# Substitutions in a minibinder against FlbD

An arginine stands among the mostly nonpolar side chains of a helix in the target, the flagellar protein FlbD from Micrococcales. A helical minibinder of 92 residues is modelled against this helix and a neighboring strand. All structures here are computed, and the effect of each substitution is inferred from the predicted interface rather than measured.

Target sequence: MIVVTRLNGSGFAVNPDLVERIQETPDTTLIMVDGAKYIVRESMVEVIDRIAAYRARIVTMAYGTDSGNATGPQPTLAAVAPLHAAPAPRSIDGGR

Starting binder: SDYEIMARVAKKLAREHPEIVREFLDKLREGGTSPKGVRRTALEFADKVRKALEEAGDEDSRRILEMIKNPKDLPAVLAFVLVFAIDALLNQ

Predicted structure:
């Protein structure tokens, strides 16, 4: 999960694995795989910064390093190894 | 979109320059995975990544080179590309 900020200033958590697209027009809009859209205060660059840190923790745990202490509080992210859950950059048709 | 372009460039980087990506992963394990740690480590690879993108010369790579001309965007874009390149490398 990453935290982002609505235009009204309230924070909310977003699962980065469910983000399909990010647009700036001129506000940053997160477009989710289910079609939901969230307008946030952060720029696209700020959002990808947070997504990269999230992914960095995951990939270092998958490599077997213990630098993050794998107290994995998120078995819910599919409760599985992500063999097929990689967000492929595809033309959209999102349906999952 | 620029998000999709970065994802494609990350996959290409992992395929064409796996040594850069492995070196980045090793450094990341040493520097930690906080947002600042990831950005700092990614910046150590800025010249190598720029060179790789210039050599590729394709449209996606040129778009990323344009994005990182802004020094405020450079650390985050590099971090994203390199971290997702690790993901691509490990899922082969």
């Amino acid at each position: 999960m990453i935290v982002v900020t609505r235009l009204n200033g309230s924070g909310f958590a977003v699962n980065p694995d469910l983000v399909e697209r990010i647009q700036e027009t001129p506000d940053t809009t997160l477009i989710m795989v289910d079609g939901a859209k969230y307008i946030v205060r952060e720029s696209m660059v700020e959002v990808i910064d947070r997504i990269a840190a999230y992914r960095a923790r995951i990939v270092t745990m998958a490599y077997g390093t213990d630098s993050g202490n794998a107290t994995g509080p998120q078995p819910t992210l599919a409760a599985v190894a992500p063999l097929h859950a990689a967000p492929a950059p595809r033309s959209i048709d999102g349906g999952r | 979109s620029d998000y999709e372009i970065m994802a494609r460039v990350a996959k290409k980087l992992a395929r064409e320059h796996p040594e850069i990506v492995r070196e980045f992963l090793d450094k990341l394990r040493e520097g930690g995975t906080s947002p600042k740690g990831v950005r700092r480590t990614a910046l150590e690879f800025a010249d190598k990544v720029r060179k790789a993108l210039e050599e590729a010369g394709d449209e996606d790579s040129r778009r990323i080179l344009e994005m990182i001309k802004n020094p405020k965007d450079l650390p985050a874009v590099l971090a994203f590309v390199l971290v997702f390149a690790i993901d691509a490398l490990l899922n082969q």

Each step alters the current lead, the best binder so far, beginning with this one.

## L25V

What does L25V do to predicted binding? It impairs it. Leu25, in binder helix 2, only grazes the target's Thr60 and Tyr63, yet with valine the binder cannot be placed reliably. The shorter, branched side chain may lack reach or suit the helix less well.

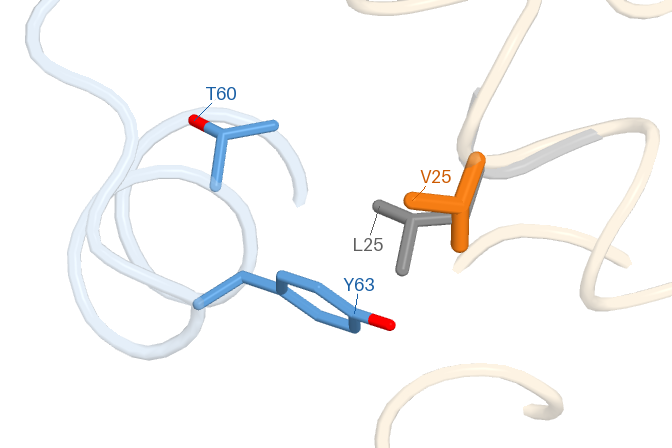
L25V laid onto the earlier pose, with the old side chain gray, the new one orange, and target Thr60 and Tyr63 blue. These views use one predicted model apiece and draw its polar contacts as dashes; the description keeps to bonds found in a majority of the models.

## F80T

Is any binding penalty expected from F80T? Yes, there is a penalty. Phe80, in binder helix 5, rests against the target's Ile48. Small, polar threonine probably covers that nonpolar surface poorly, and no dependable pose emerges.

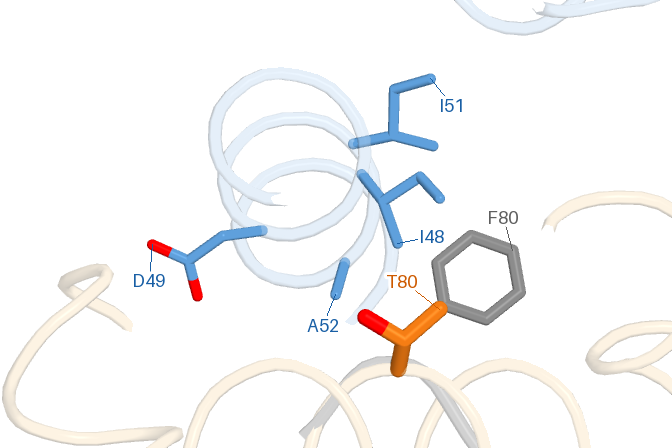
F80T beside target Ile48, Asp49, Ile51 and Ala52.

## Y3F

True or false: Y3F boosts predicted affinity? False; it goes down. Tyr3, in binder helix 1, lies against Glu20 and Ile22 of the target strand. Phenylalanine lacks only the hydroxyl, which suggests that this group matters, but the variant's placement is too uncertain to show why.

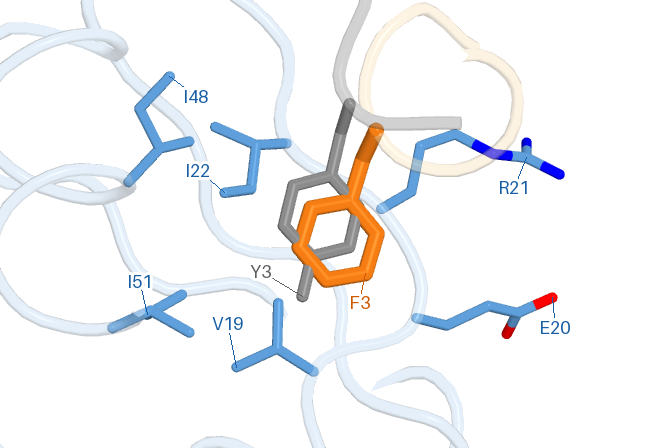
Y3F with target Glu20, Ile22 and their neighbors.

## E4R

How would E4R change the modelled interaction? It likely wouldn't. Glu4, in binder helix 1, has only a glancing contact with the target's Arg21. Arginine brings like charges together without evident cost, perhaps because both side chains are flexible. The starting design remains the current lead.

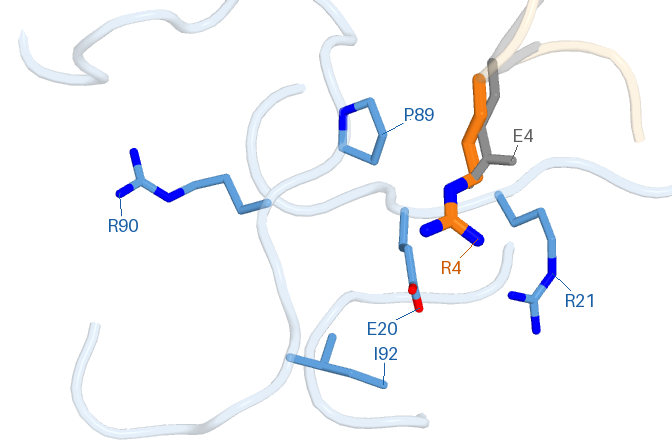
E4R near target Glu20 and Arg21.

## F84E

Is F84E predicted to be affinity-enhancing, affinity-reducing or neutral? Strongly affinity-enhancing. Phe84, in binder helix 5, leans on the target's Ile51 and Arg55, whereas glutamate forms a salt bridge with Arg55. An opposite charge appears to suit that arginine better than a ring does. The binder's Tyr3 and Met6 also gain contacts with target Ile48 and Met44, respectively. F84E is carried forward.

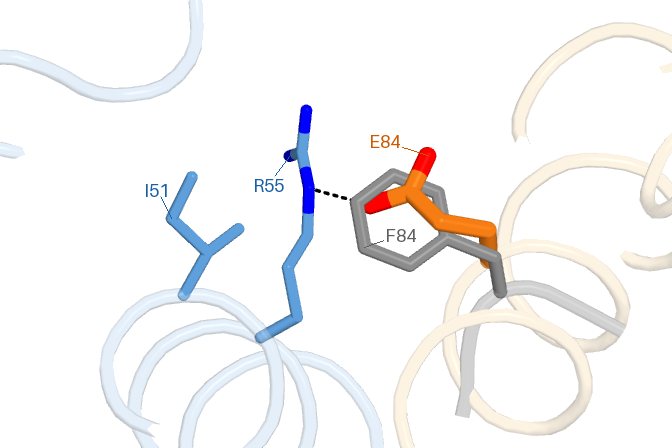
F84E beside target Ile51 and Arg55.

## V83I

What does V83I mean for binding? It is predicted to impair it. Val83, in binder helix 5, nestles against the target's Ala52, Arg55 and Ala56. Isoleucine loses the Ala52 contact despite being larger, which hints at a close fit with little spare room. Valine stays.

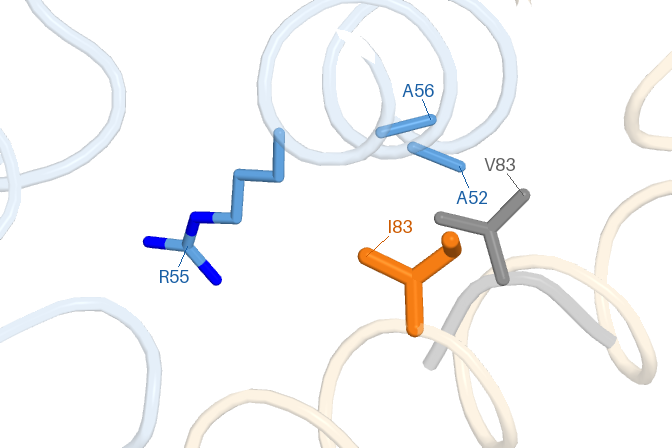
V83I against target Ala52, Arg55 and Ala56.

## F80I

Does F80I carry a computed binding penalty? Yes, a large one. In the current lead, Phe80 touches both Ile48 and Ile51 of the target, while the variant has no trustworthy pose. Isoleucine is also nonpolar, so the ring's size and shape seem to matter.

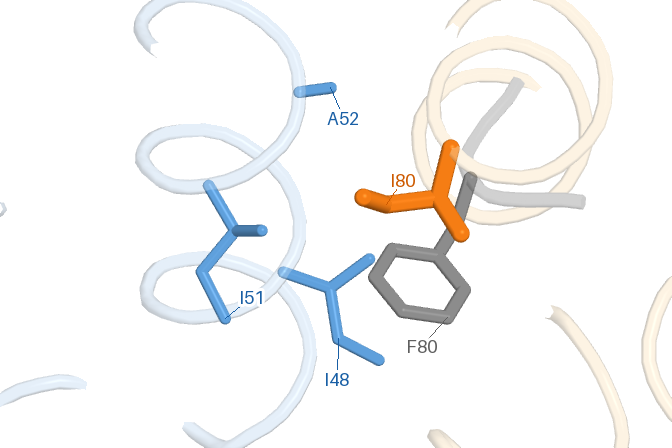
F80I near target Ile48, Ile51 and Ala52.

## N91Q

True or false: N91Q raises expected affinity? False; it stays level. Neither amide makes a lasting target contact from this end of binder helix 5. The binder's Arg29 loses touch with target Gly64 at no apparent cost, and the substitution is not kept.

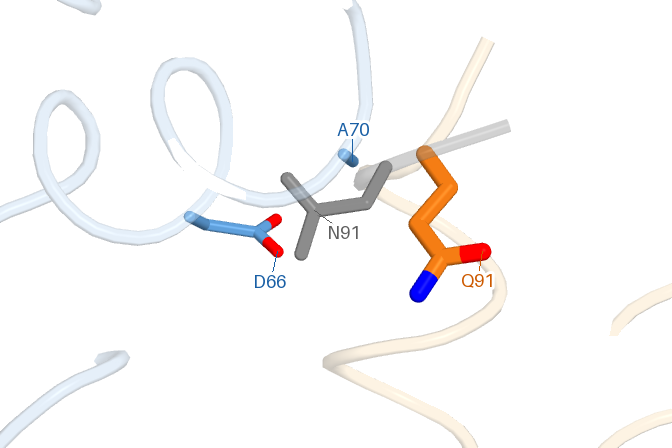
N91Q with target Asp66 and Ala70, the old binder laid onto the new pose.

## I86A

How would I86A alter the interaction? It is predicted to strengthen it greatly. Ile86, in binder helix 5, presses on the target's Val59, which alanine hardly reaches. Binder helix 2, however, gains contacts: Leu25 with target Val59, Arg29 with target Thr60, and a hydrogen bond from Asp26 to target Tyr63. Removing bulk may let the target helix settle closer. I86A joins F84E in the current lead.

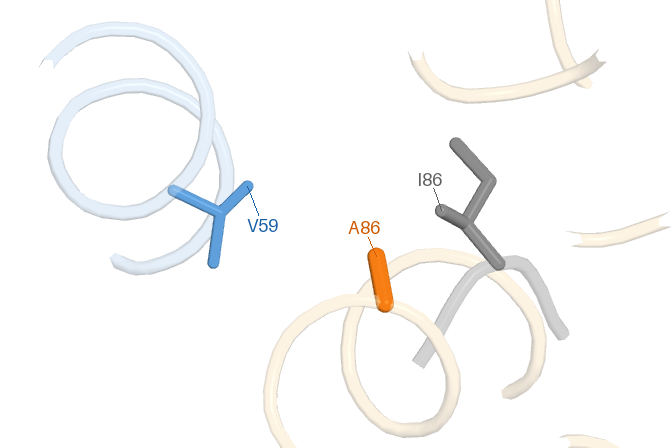
I86A beside target Val59.

## F80D/N91S

Does F80D/N91S enhance predicted affinity, reduce it or leave it alone? It reduces it sharply. The binder's Asp80 still meets target Ile48 but not Ile51, and position 91 remains unengaged. Binder Asp2 and Met6 lose their packing with target Met44, as does binder Arg39 with target Asp49, though binder Leu90 gains target Ala62. A charge on a nonpolar patch is the likely cause, but the substitutions are not tested separately.

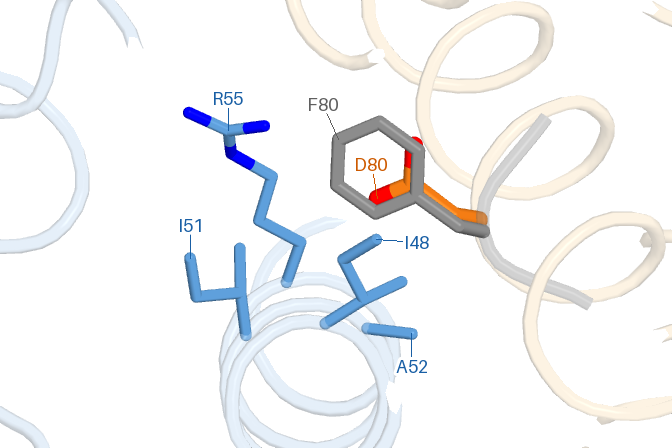
F80D among target Ile48, Ile51, Ala52 and Arg55.

## L25Y/T33H

What is the computed effect of L25Y/T33H on binding? It impairs it. The binder's Tyr25 trades leucine's packing against target Tyr63 for Thr60, and hydrogen-bonds to the target backbone at Val59 and Gly64. In the binder loop, His33 hydrogen-bonds to target Thr60 but gives up threonine's contact with Ala56. Binder Asp26 also loses its bond to target Tyr63. The new hydrogen bonds may not repay these losses, and the pair is dropped.

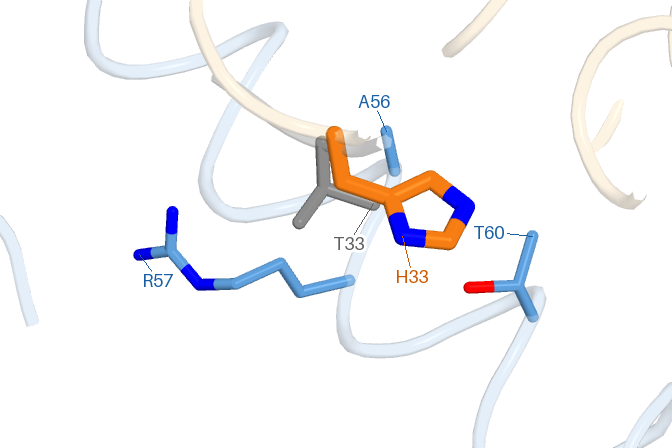
T33H beside target Ala56, Arg57 and Thr60.

## K11R

Is there any predicted binding penalty from K11R? None, and no bonus either. This site in binder helix 1 keeps its positive charge, and neither side chain consistently reaches the target. Lysine stays.

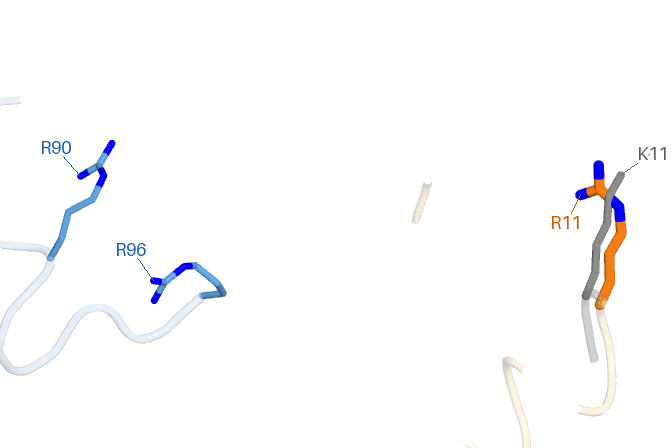
K11R with target Arg90 and Arg96.

## P35L/V83W

True or false: P35L/V83W increases modelled affinity? False; it falls steeply. Pro35, in binder helix 3, sits on target Ala53, and binder Val83 fits against target Ala52, Arg55 and Ala56. Larger residues may crowd this alanine-rich surface, but without a reliable pose the blame cannot be divided.

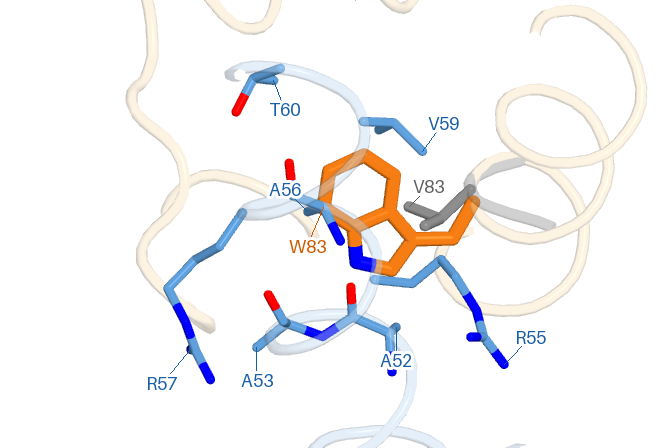
V83W laid onto the earlier pose, near target Ala52, Arg55 and Ala56.

## R39L/F80L

How would R39L/F80L affect the interaction? It is expected to weaken it greatly. Arg39, in binder helix 3, forms a salt bridge with target Asp49 that leucine cannot make. F80L removes the ring lying against target Ile48 and Ile51. Either loss could explain why no convincing complex is predicted.

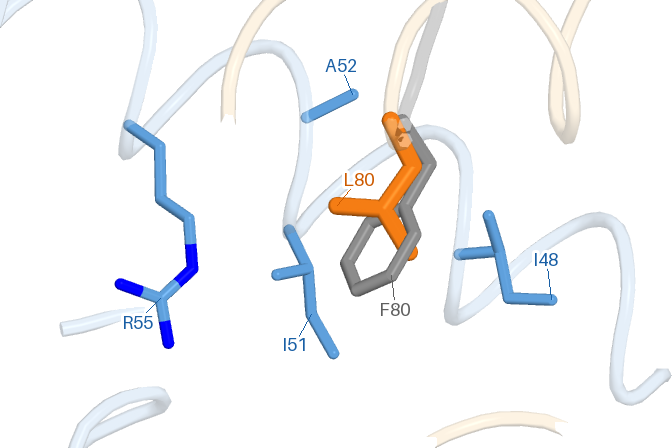
F80L near target Ile48, Ile51, Ala52 and Arg55.

## R29T

Is R29T enhancing, reducing or neutral for computed affinity? Neutral. Arg29, in binder helix 2, lies along the target's Thr60, Tyr63 and Gly64, whereas threonine merely brushes Thr60 and Tyr63. The arginine's contacts seem to add little overall, and the current lead is unchanged.

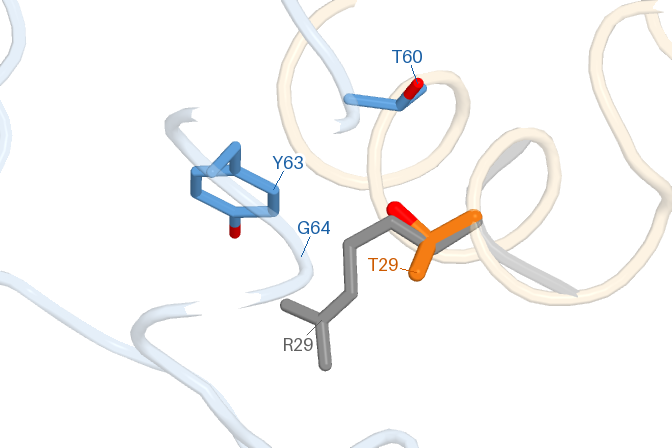
R29T with target Thr60, Tyr63 and Gly64, the old binder laid onto the new pose.

## L25F/R29L

What does L25F/R29L do to predicted binding? It improves it. The binder's Phe25 keeps leucine's contacts with target Val59 and Tyr63 and adds Thr60, while binder Leu29 holds target Thr60 and Gly64 but releases Tyr63. That tyrosine now hydrogen-bonds to binder Asn91 instead of Asp26, and binder Leu90 leaves target Val59. Broader nonpolar cover around Thr60 may explain the gain, though neither substitution can claim it alone. Both are carried forward.

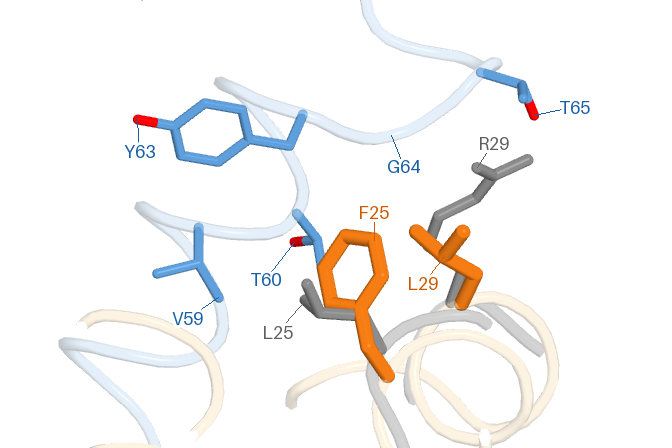
L25F/R29L against target Val59, Thr60, Tyr63 and Gly64.

## T33W/P35F

Does T33W/P35F bring a modelled binding penalty? Yes, a heavy one. The binder's Thr33 tucks against target Ala56, Arg57 and Thr60, and its Pro35 against target Ala53. Aromatic rings may be too large for this close approach, although the variant gives no credible pose to confirm it.

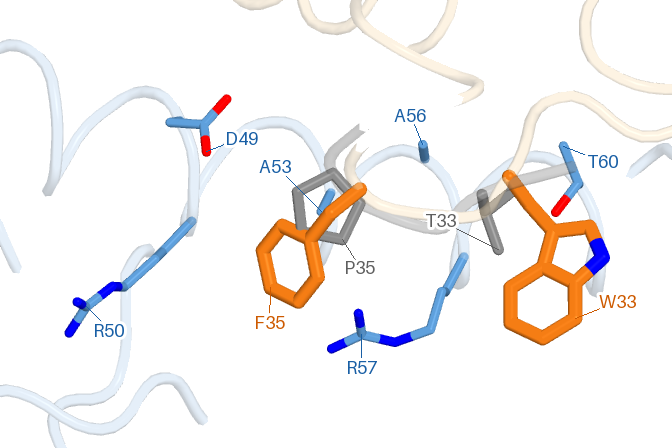
T33W/P35F laid onto the earlier pose, near target Ala53, Ala56, Arg57 and Thr60.

## F25I/A76M

True or false: F25I/A76M lifts predicted affinity? False; it drops a long way. The binder's Ile25 loses the ring's contact with target Thr60. In binder helix 5, Met76 keeps alanine's contact with target Ile48 and adds Val45. Binder Leu29, Glu84 and Ala86 gain packing, but its Asp2 and Met6 lose target Met44, and its Tyr3 loses target Ile48. Methionine may push helix 1 aside, though either substitution could be responsible.

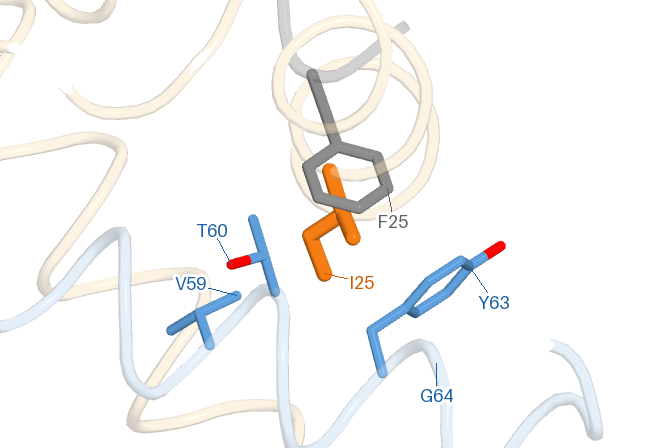
F25I beside target Val59, Thr60, Tyr63 and Gly64.

## L25F/R29L/F84E/I86A

Which design ranks highest? The one carrying L25F/R29L/F84E/I86A, which has a confidently modelled interface and is predicted to bind far better than the start.

Final binder: SDYEIMARVAKKLAREHPEIVREFFDKLLEGGTSPKGVRRTALEFADKVRKALEEAGDEDSRRILEMIKNPKDLPAVLAFVLVEAADALLNQ

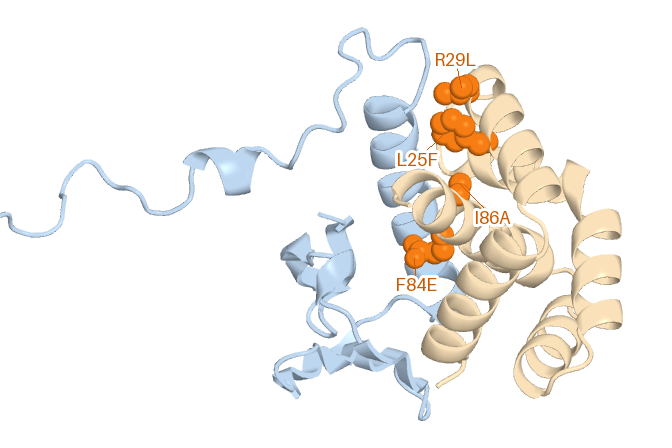
The final complex, with the target pale blue, the binder pale orange and the side chains of L25F/R29L/F84E/I86A as orange spheres.

What does this target want from a binder? At the middle of the site, the predictions favor glutamate at binder position 84, paired with target Arg55. They favor phenylalanine at binder position 80, over target Ile48 and Ile51, and tyrosine at position 3, against the target strand. Around target Val59, Thr60 and Tyr63, they favor the nonpolar binder pair Phe25 and Leu29, with a small alanine at 86. The salt bridge from binder Arg39 to target Asp49 looks worth keeping, although it is never tested alone.

The predictions also favor compact binder residues opposite the target's alanines: Val83 and, on the evidence of paired substitutions, Thr33 and Pro35. They argue against adding bulk there or possibly at binder position 76, replacing the ring at 80, or placing valine and perhaps isoleucine at 25. The substitutions tried singly at binder positions 4, 11 and 91 make little predicted difference.